Side-chain changes in a nanobody modelled against a DUF465 domain-containing protein

The target is a DUF465 domain-containing protein from an Acidobacteriota bacterium.

Target sequence: MAMSVLIGETEAREQLMASNEEFRRLAAEHQVYAEQLEKLTHRSHLSEEEKLQEITLKKKKLMLKDQMYSIVQRHRRQAEVQSR

Starting nanobody, numbered sequentially like the target: QVQLQESGGGLVQPGGSLRLSCAASGFTISRNTMGWFRQAPGKEREFVAASDYGDGDANYADSVKGRFTISTDNAKNTVYLQMNSLNSGDTAVYYCAALSIILGRGQIRGFDFYWGQGTQVTVSS

Structure prediction before any mutation:
């Protein structure tokens, strides 16, 4: 009995980056927020406005990550079906 | 023109409750982050709570977790802060704040911050 194996998440992301404009747009926005957040997380003290920035960027980054994860899993299922 | 107008402050006994409101105009709260800050006499202004998309206590200062709840009414474009089990350490001017991210050409071009004028909360016996 052969077991069915989905393509890995890394491979799926690579395929989506090449073929799916919506996924590319989400990934680019995620990277923009991640880079700005990195500047804040290396600071020992945040102003009130920087604290609100940190909270906002973390939430937007998480929302984008969840959206991208859903697209990746759908793609993995579709890739399995097409390969059969 | 963006305006944030706080209301609901006042004098309350220890253990009491208050609900603060922040009505926004010129600004859509459902698409942006809303927050509450407070400043006690002689102290720096500190973060209290931010509007949520997530769960748990990630959006509250440790000193208010479990006692304060932020919420929104998108139809009224208003954010609330429910404050329970108040103690003298909660005496402060409470400020509503809002943040928008400005994007352009796929980059963060800046942030717009807006502050209300503040509402006084005094907890005393």
């Amino acid at each position: 009995m052969a077991m069915s194996v989905l393509i890995g998440e890394t491979e799926a992301r690579e395929q989506l980056m090449a073929s799916n404009e919506e996924f590319r747009r989400l990934a680019a926005e995620h990277q923009v927020y991640a880079e700005q957040l990195e500047k804040l997380t290396h600071r020992s003290h945040l102003s009130e406005e920087e604290k609100l920035q940190e909270i906002t960027l973390k939430k937007k980054k998480l929302m984008l990550k969840d959206q991208m994860y859903s697209i990746v899993q759908r793609h993995r299922r579709q890739a399995e079906v097409q390969s059969r | 023109q963006v305006q944030l107008q706080e209301s609901g402050g006042g004098l309350v006994q220890p253990g009491g409750s208050l609900r603060l409101s922040c009505a926004a105009s010129g600004f859509t709260i459902s698409r942006n982050t809303m927050g509450w800050f407070r400043q006690a006499p002689g102290k720096e202004r500190e973060f209290v709570a931010a509007s949520d998309y997530g769960d748990g206590d990630a959006n509250y200062a440790d000193s208010v977790k479990g006692r304060f709840t932020i919420s929104t009414d998108n139809a009224k474009n208003t954010v609330y802060l429910q404050m329970n089990s108040l103690n003298s350490g909660d005496t402060a001017v409470y400020y509503c704040a809002a943040l928008s991210i400005i994007l352009g050409r796929g980059q963060i071009r800046g942030f717009d911050f807006y502050w209300g004028q503040g509402t006084q909360v005094t907890v005393s016996s």

All structures and effects on binding reported here come from computation, and none has been measured.

The first variant is Phe111Gln, in CDR3 of the binder, where the phenylalanine rests against target Gln36 and Gln53. Once this change is made, the binder is predicted to grip the target more loosely than the starting design does. No reliable pose emerges, so the new contacts are unknown. A flexible amide may be a poor substitute for a broad ring, even beside polar partners.

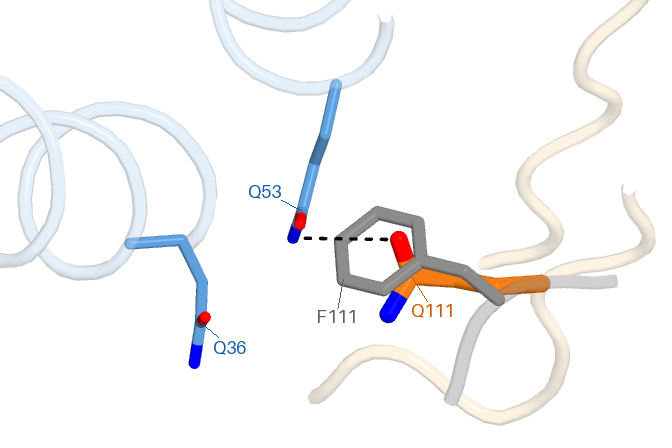
Phe111Gln beside target Gln36 and Gln53, with the old side chain in gray, the new one in orange and target residues in blue. Throughout, dashed lines are the polar contacts of just the one model drawn; a bond that most other predictions lack is treated as absent in the text.

Binder Tyr53, in CDR2, lies against target Lys59 and Met63. In the modelled complex, Tyr53Phe is roughly affinity-neutral, and it is not retained. The ring keeps Lys59 but leaves Met63, while binder Leu103 settles against target Tyr33. The hydroxyl appears to add little in this setting.

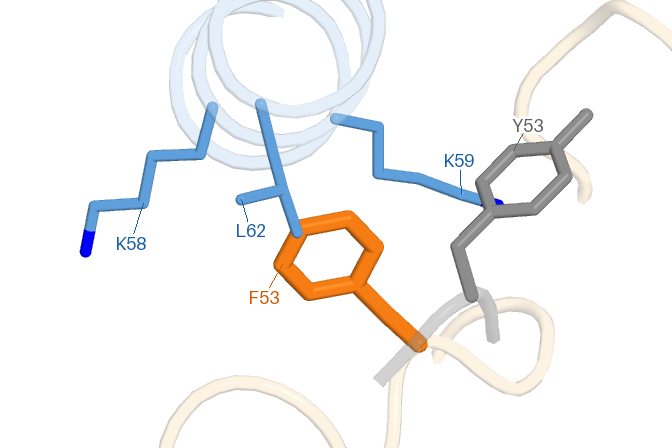
Tyr53Phe with target Lys58, Lys59 and Leu62, the old binder superimposed on the new pose.

Gly54Asp/Leu103Phe alters a CDR2 glycine with no persistent target contact and a CDR3 leucine that grazes target Glu29 and Tyr33. The prediction points to little effect on affinity, and the parent sequence stands. Asp54 meets target Leu62, and Phe103 covers target Glu29, Val32 and Tyr33. Backbone hydrogen bonds also form from binder Arg31 and Asn32 to target Lys60 and Lys59, respectively. The added contacts bring no clear benefit, and the two changes cannot be judged separately.

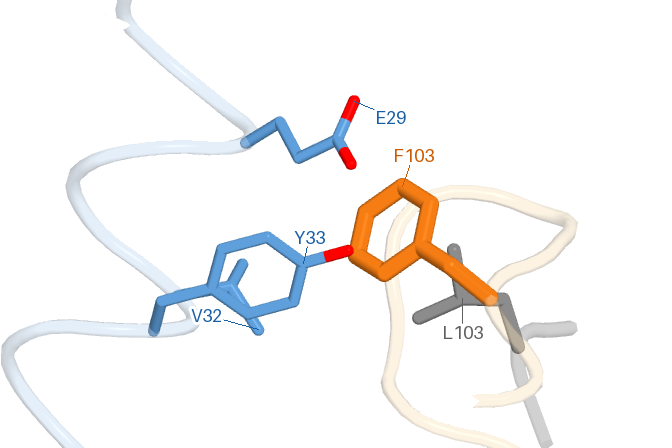
Leu103Phe with target Glu29, Val32 and Tyr33.

Phe111Asn/Phe113Trp replaces two CDR3 rings, the first touching target Gln36 and Gln53, the second target Glu49, Leu52 and Gln53. The computed interaction is severely undermined, and the binder cannot be placed with confidence. A polar residue at 111 may again remove useful packing, although crowding by the tryptophan could also contribute.

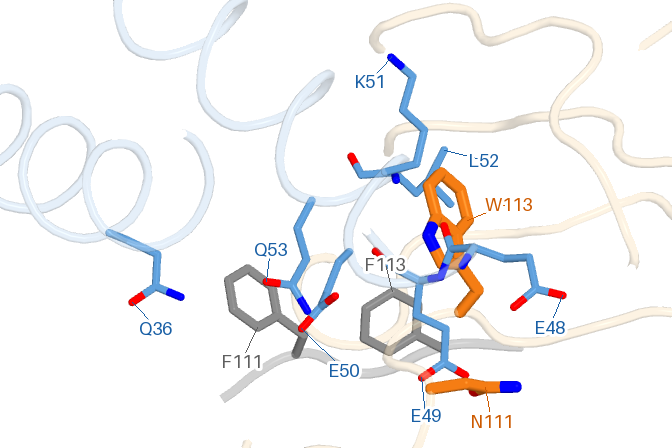
Phe111Asn/Phe113Trp superimposed on the earlier pose, with target Gln36 and the stretch from Glu48 to Gln53.

In Thr33Tyr/Leu103Asp, the original CDR1 threonine touches target Leu52 and hydrogen-bonds to target Thr56, while the leucine skims target Glu29 and Tyr33. With both changes, the binder is expected to hold the target far more loosely than the parent sequence does. There is no dependable pose. Tyrosine may be too large for the threonine's site, and aspartate may be repelled by Glu29, but neither is tested alone.

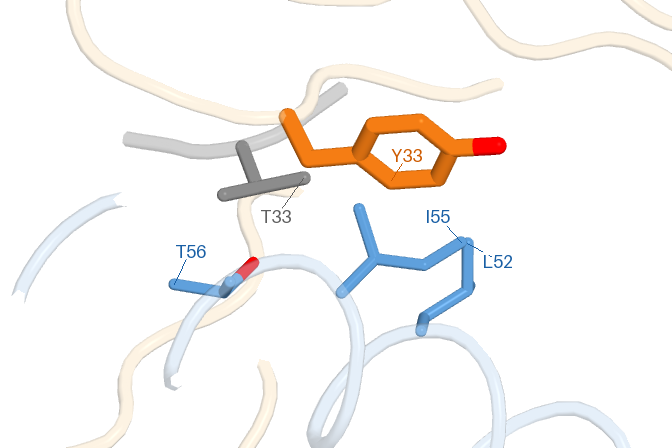
Thr33Tyr with target Leu52, Ile55 and Thr56.

Binder Ile108, in CDR3, sits against target Val32, Tyr33 and Gln36. Ile108Asn is predicted to reduce affinity. Its pose is too uncertain to describe, but a polar amide would plausibly cover the valine and the aromatic ring less well than isoleucine does.

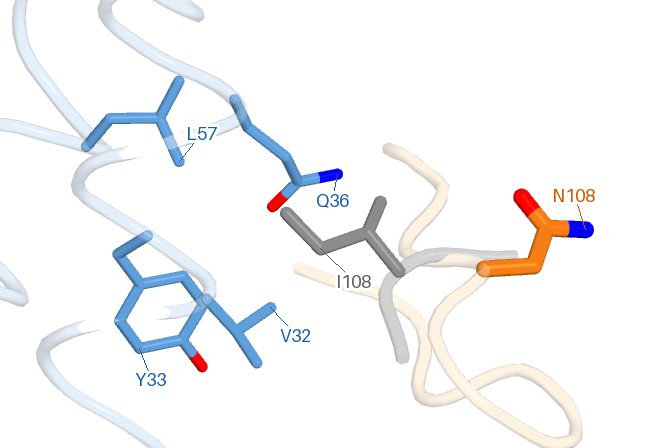
Ile108Asn with target Val32, Tyr33, Gln36 and Leu57.

Ala58Pro changes a CDR2 residue that has no lasting contact with the target. The model indicates a gain in affinity, and this variant becomes the parent sequence. Proline makes no steady contact either, but neighbouring Asn59 now meets target Ile55, and binder Phe113 moves from target Gln53 to Glu48. Binder Arg45 and Tyr53 lose their packing against target Glu48 and Lys59, respectively. Because proline restricts the backbone, it may act by holding CDR2 in a suitable shape.

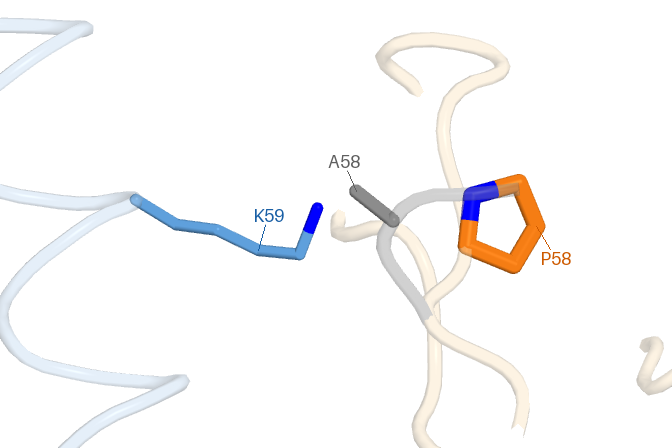
Ala58Pro near target Lys59, the old binder superimposed on the new pose.

Pro58Arg puts a long, positive side chain in place of that non-contacting proline. The predicted interaction is greatly weakened. Arginine only brushes target Lys59, and among other shifts binder Phe47 leaves target Lys51. Loss of the backbone restraint and the approach of like charges could both be responsible.

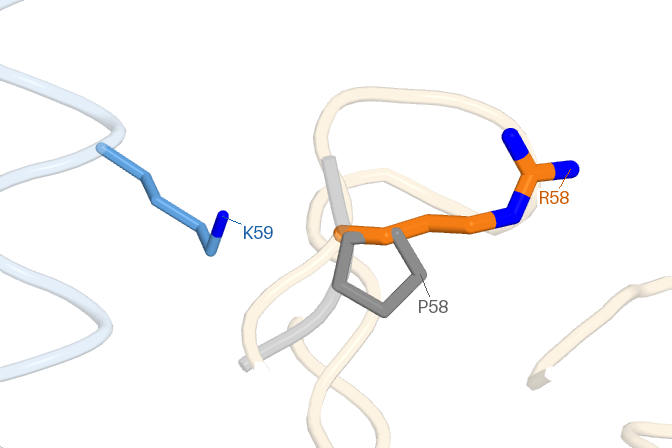
Pro58Arg near target Lys59.

Pro58Thr places a small polar residue at the same position. The binder is again expected to grip more loosely than the parent sequence, though the drop is smaller. Threonine makes no steady target contact, and the contacts of binder Asn59 with target Ile55 and binder Phe113 with target Glu48 disappear. Both arrived with proline, which supports an indirect role for it in shaping the loop.

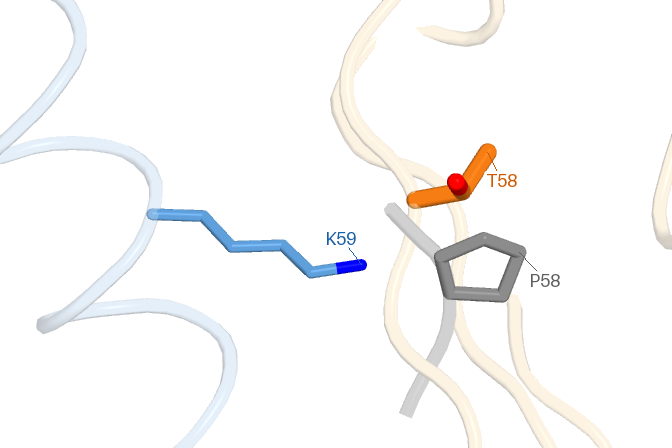
Pro58Thr near target Lys59.

Binder Asn59, in CDR2, touches target Ile55 and hydrogen-bonds to target Lys59. In the computed complex, Asn59Phe is a strongly affinity-reducing change. The ring still reaches Ile55, but the hydrogen bond is gone. A bulky nonpolar group seems ill suited to a site bordered by lysine.

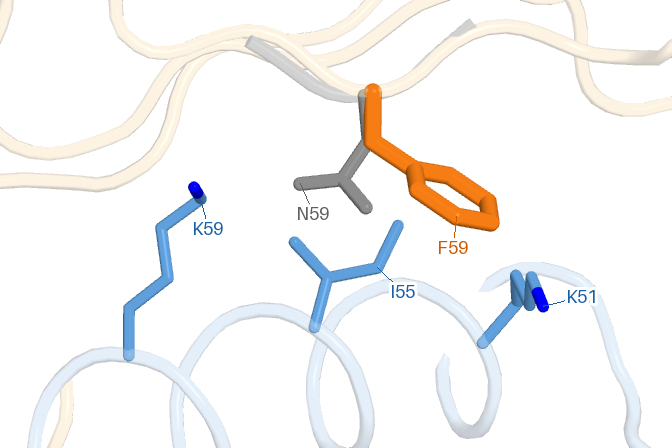
Asn59Phe with target Lys51, Ile55 and Lys59.

Asp52Phe/Leu103Phe replaces a CDR2 aspartate that just reaches target Lys59 and the CDR3 leucine that just reaches target Tyr33. The prediction signals an affinity gain, and both changes enter the parent sequence. Phe52 lies across target Thr56, Lys59 and Lys60, while Phe103 covers target Glu29, Val32 and Tyr33. Binder Ile101 gains target Leu57, although the salt bridge from binder Arg45 to target Glu48 is lost. The rings probably fill loosely occupied space, with Phe52 using the hydrocarbon stems of the lysines. Phe103 made the same contacts in the earlier neutral pair, but the background differs, so neither change can take sole credit.

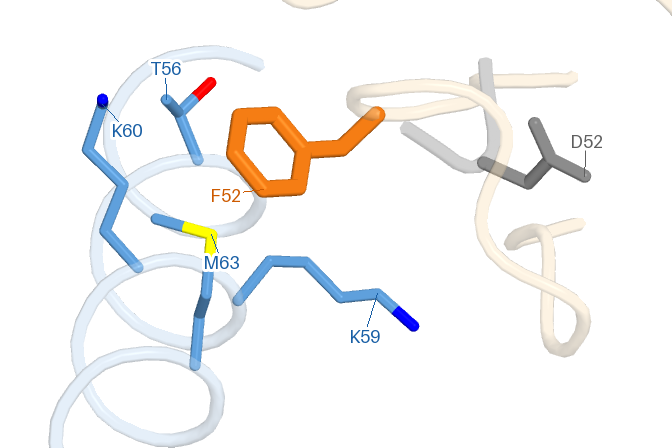
Asp52Phe with target Thr56, Lys59, Lys60 and Met63.

Asn59Lys changes the binder asparagine, which in the current parent sequence touches only target Ile55. The modelled interaction is undermined. The new lysine keeps Ile55 and binder Phe52 gains target Leu52 and Ile55, but framework Phe37 loses target Glu48 and framework Phe47 loses target Lys51 and Ile55. A long positive side chain near the target's lysines may unsettle this framework packing.

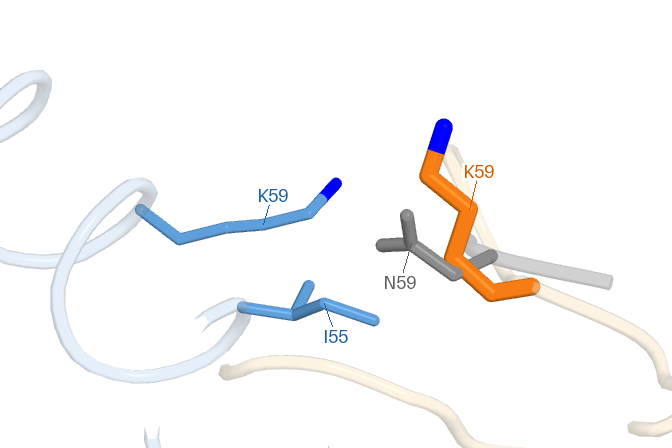
Binder Asn59Lys with target Ile55 and Lys59.

Binder Asn32, in CDR1, makes no consistent contact with the target. Once Asn32Tyr is made, the binder is predicted to grip more tightly than the parent sequence, and the change is carried forward. The tyrosine also stays clear of the target, but binder Tyr53 gains a hydrogen bond to target Lys60, while binder Phe113 leaves target Glu48. The benefit may come from support of the neighbouring loops, though the contacts do not establish this.

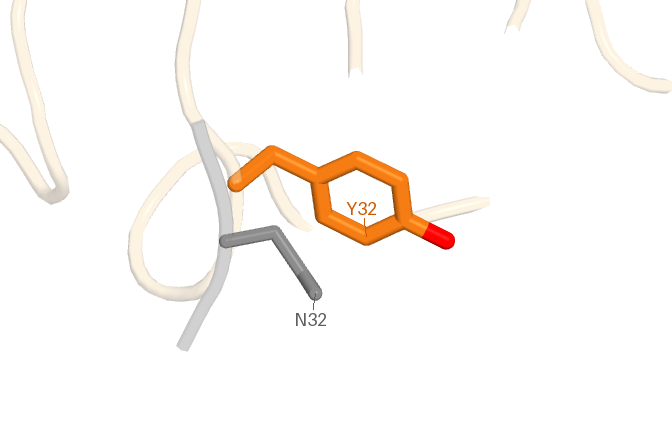
Asn32Tyr, with no target residue near enough to be shown.

Ala50Thr/Phe113Leu alters a CDR2 alanine against target Ile55 and the CDR3 ring against target Glu49 and Leu52. The pair is computed to lower affinity. Thr50 keeps Ile55, but Leu113 retains only Glu49. Binder Phe52 also loses target Thr56, and binder Asn59 loses target Ile55. Shorter reach at 113, extra bulk at 50, or both could explain the decline.

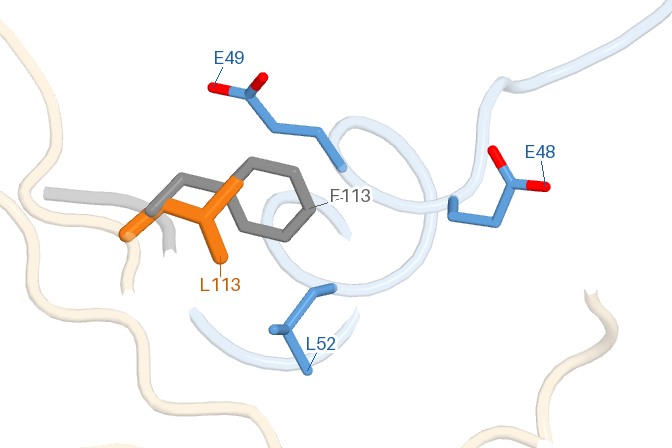
Phe113Leu with target Glu48, Glu49 and Leu52.

Asn59Leu exchanges the binder amide beside target Ile55 for a nonpolar group of similar size. The model points to a loss of affinity. Leucine still touches Ile55 and nothing else shifts, so the contacts offer no explanation. Taken with phenylalanine and lysine, the result suggests that this position prefers a compact, uncharged polar residue.

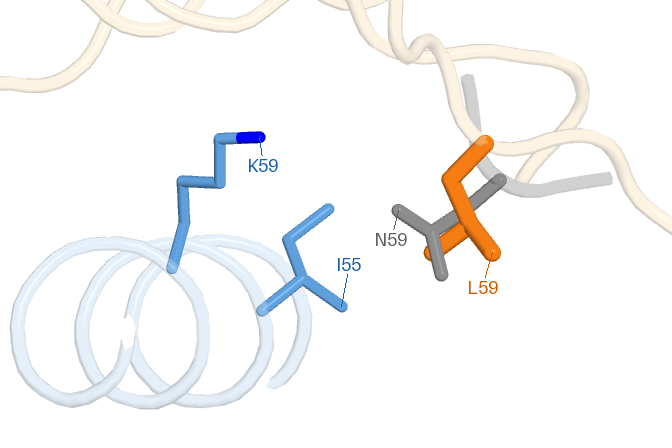
Asn59Leu with target Ile55 and Lys59.

Binder Ile101, in CDR3, nestles among target Tyr33, Thr56 and Leu57. With Ile101Gln, the predicted interaction is badly undermined. Glutamine touches and hydrogen-bonds to Tyr33 but gives up Thr56 and Leu57. The binder shifts, forming some new contacts while Phe47 comes away from target Lys51 and Ile55. The hydrogen bond apparently cannot replace branched hydrophobic packing here.

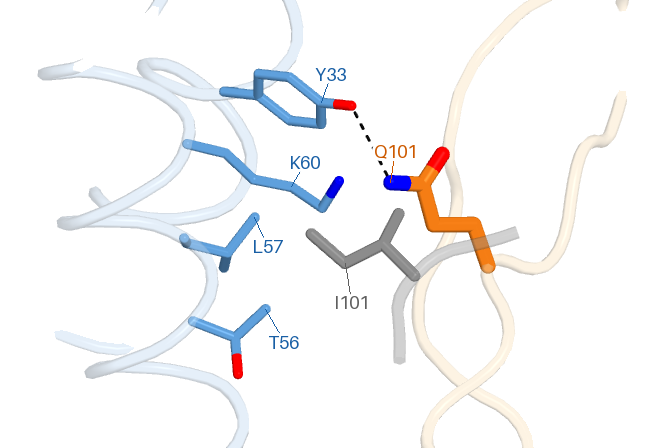
Ile101Gln with target Tyr33, Thr56, Leu57 and Lys60.

Binder Gly106, in CDR3, makes only glancing contact with target Val32. After Gly106Ser, the binder is expected to grip about as tightly as the parent sequence, which remains unchanged. Serine is just as marginal to the interface, suggesting room for a small side chain but little for it to do.

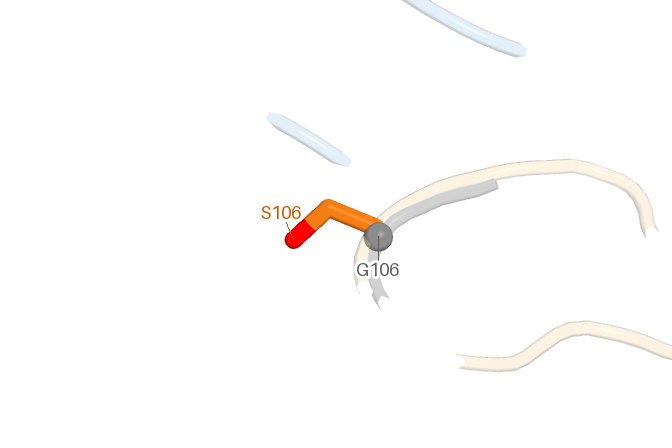
Gly106Ser, with no target residue near enough to be shown.

The best design overall carries Asn32Tyr/Asp52Phe/Ala58Pro/Leu103Phe. Its interface is modelled with confidence, and its predicted binding is far better than that of the starting nanobody.

Final sequence: QVQLQESGGGLVQPGGSLRLSCAASGFTISRYTMGWFRQAPGKEREFVAASFYGDGDPNYADSVKGRFTISTDNAKNTVYLQMNSLNSGDTAVYYCAALSIIFGRGQIRGFDFYWGQGTQVTVSS

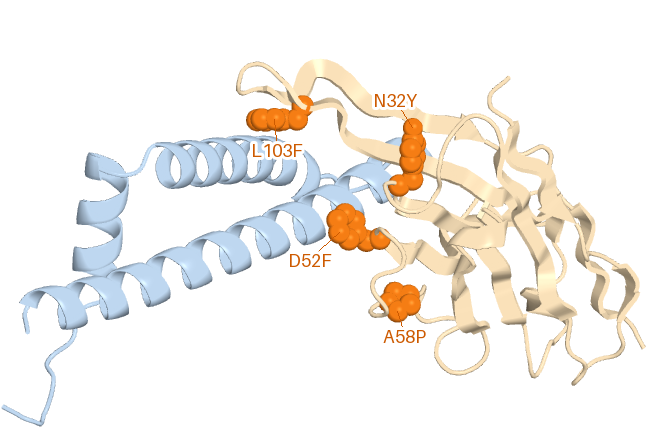
The final complex, with the target in pale blue, the binder in pale orange and side chains that differ from the start as orange spheres.

Against this target, the predictions favor hydrophobic coverage of the helical surface. In CDR3, that means branched nonpolar residues at 101 and 108, facing target Val32, Tyr33, Gln36, Thr56 and Leu57, and phenylalanine at 111 against target Gln53. Phe113 and the untested Leu99 cover target Leu52. Phenylalanines at 52 and 103, favored as a pair, extend the coverage to target Lys59 and Lys60 and to the patch around Tyr33. Framework Phe37, Arg45, Phe47 and Trp115, never varied, together contact target Glu48, Lys51, Leu52 and Ile55.

Polar contacts complete the modelled interface: binder Thr33 bonds to target Thr56, binder Tyr53 to target Lys60, and binder Asp55 and Asp57 form salt bridges with target Lys59. The predictions also favor asparagine at binder position 59, and proline at 58 and tyrosine at 32 even though neither steadily touches the target. They disfavor polar amides at 101, 108 and 111, positive charge at 58 or 59, and large nonpolar residues at 59. Enlarging Thr33 or Ala50 and replacing Phe113 also warrant caution, although those changes were only tried in pairs.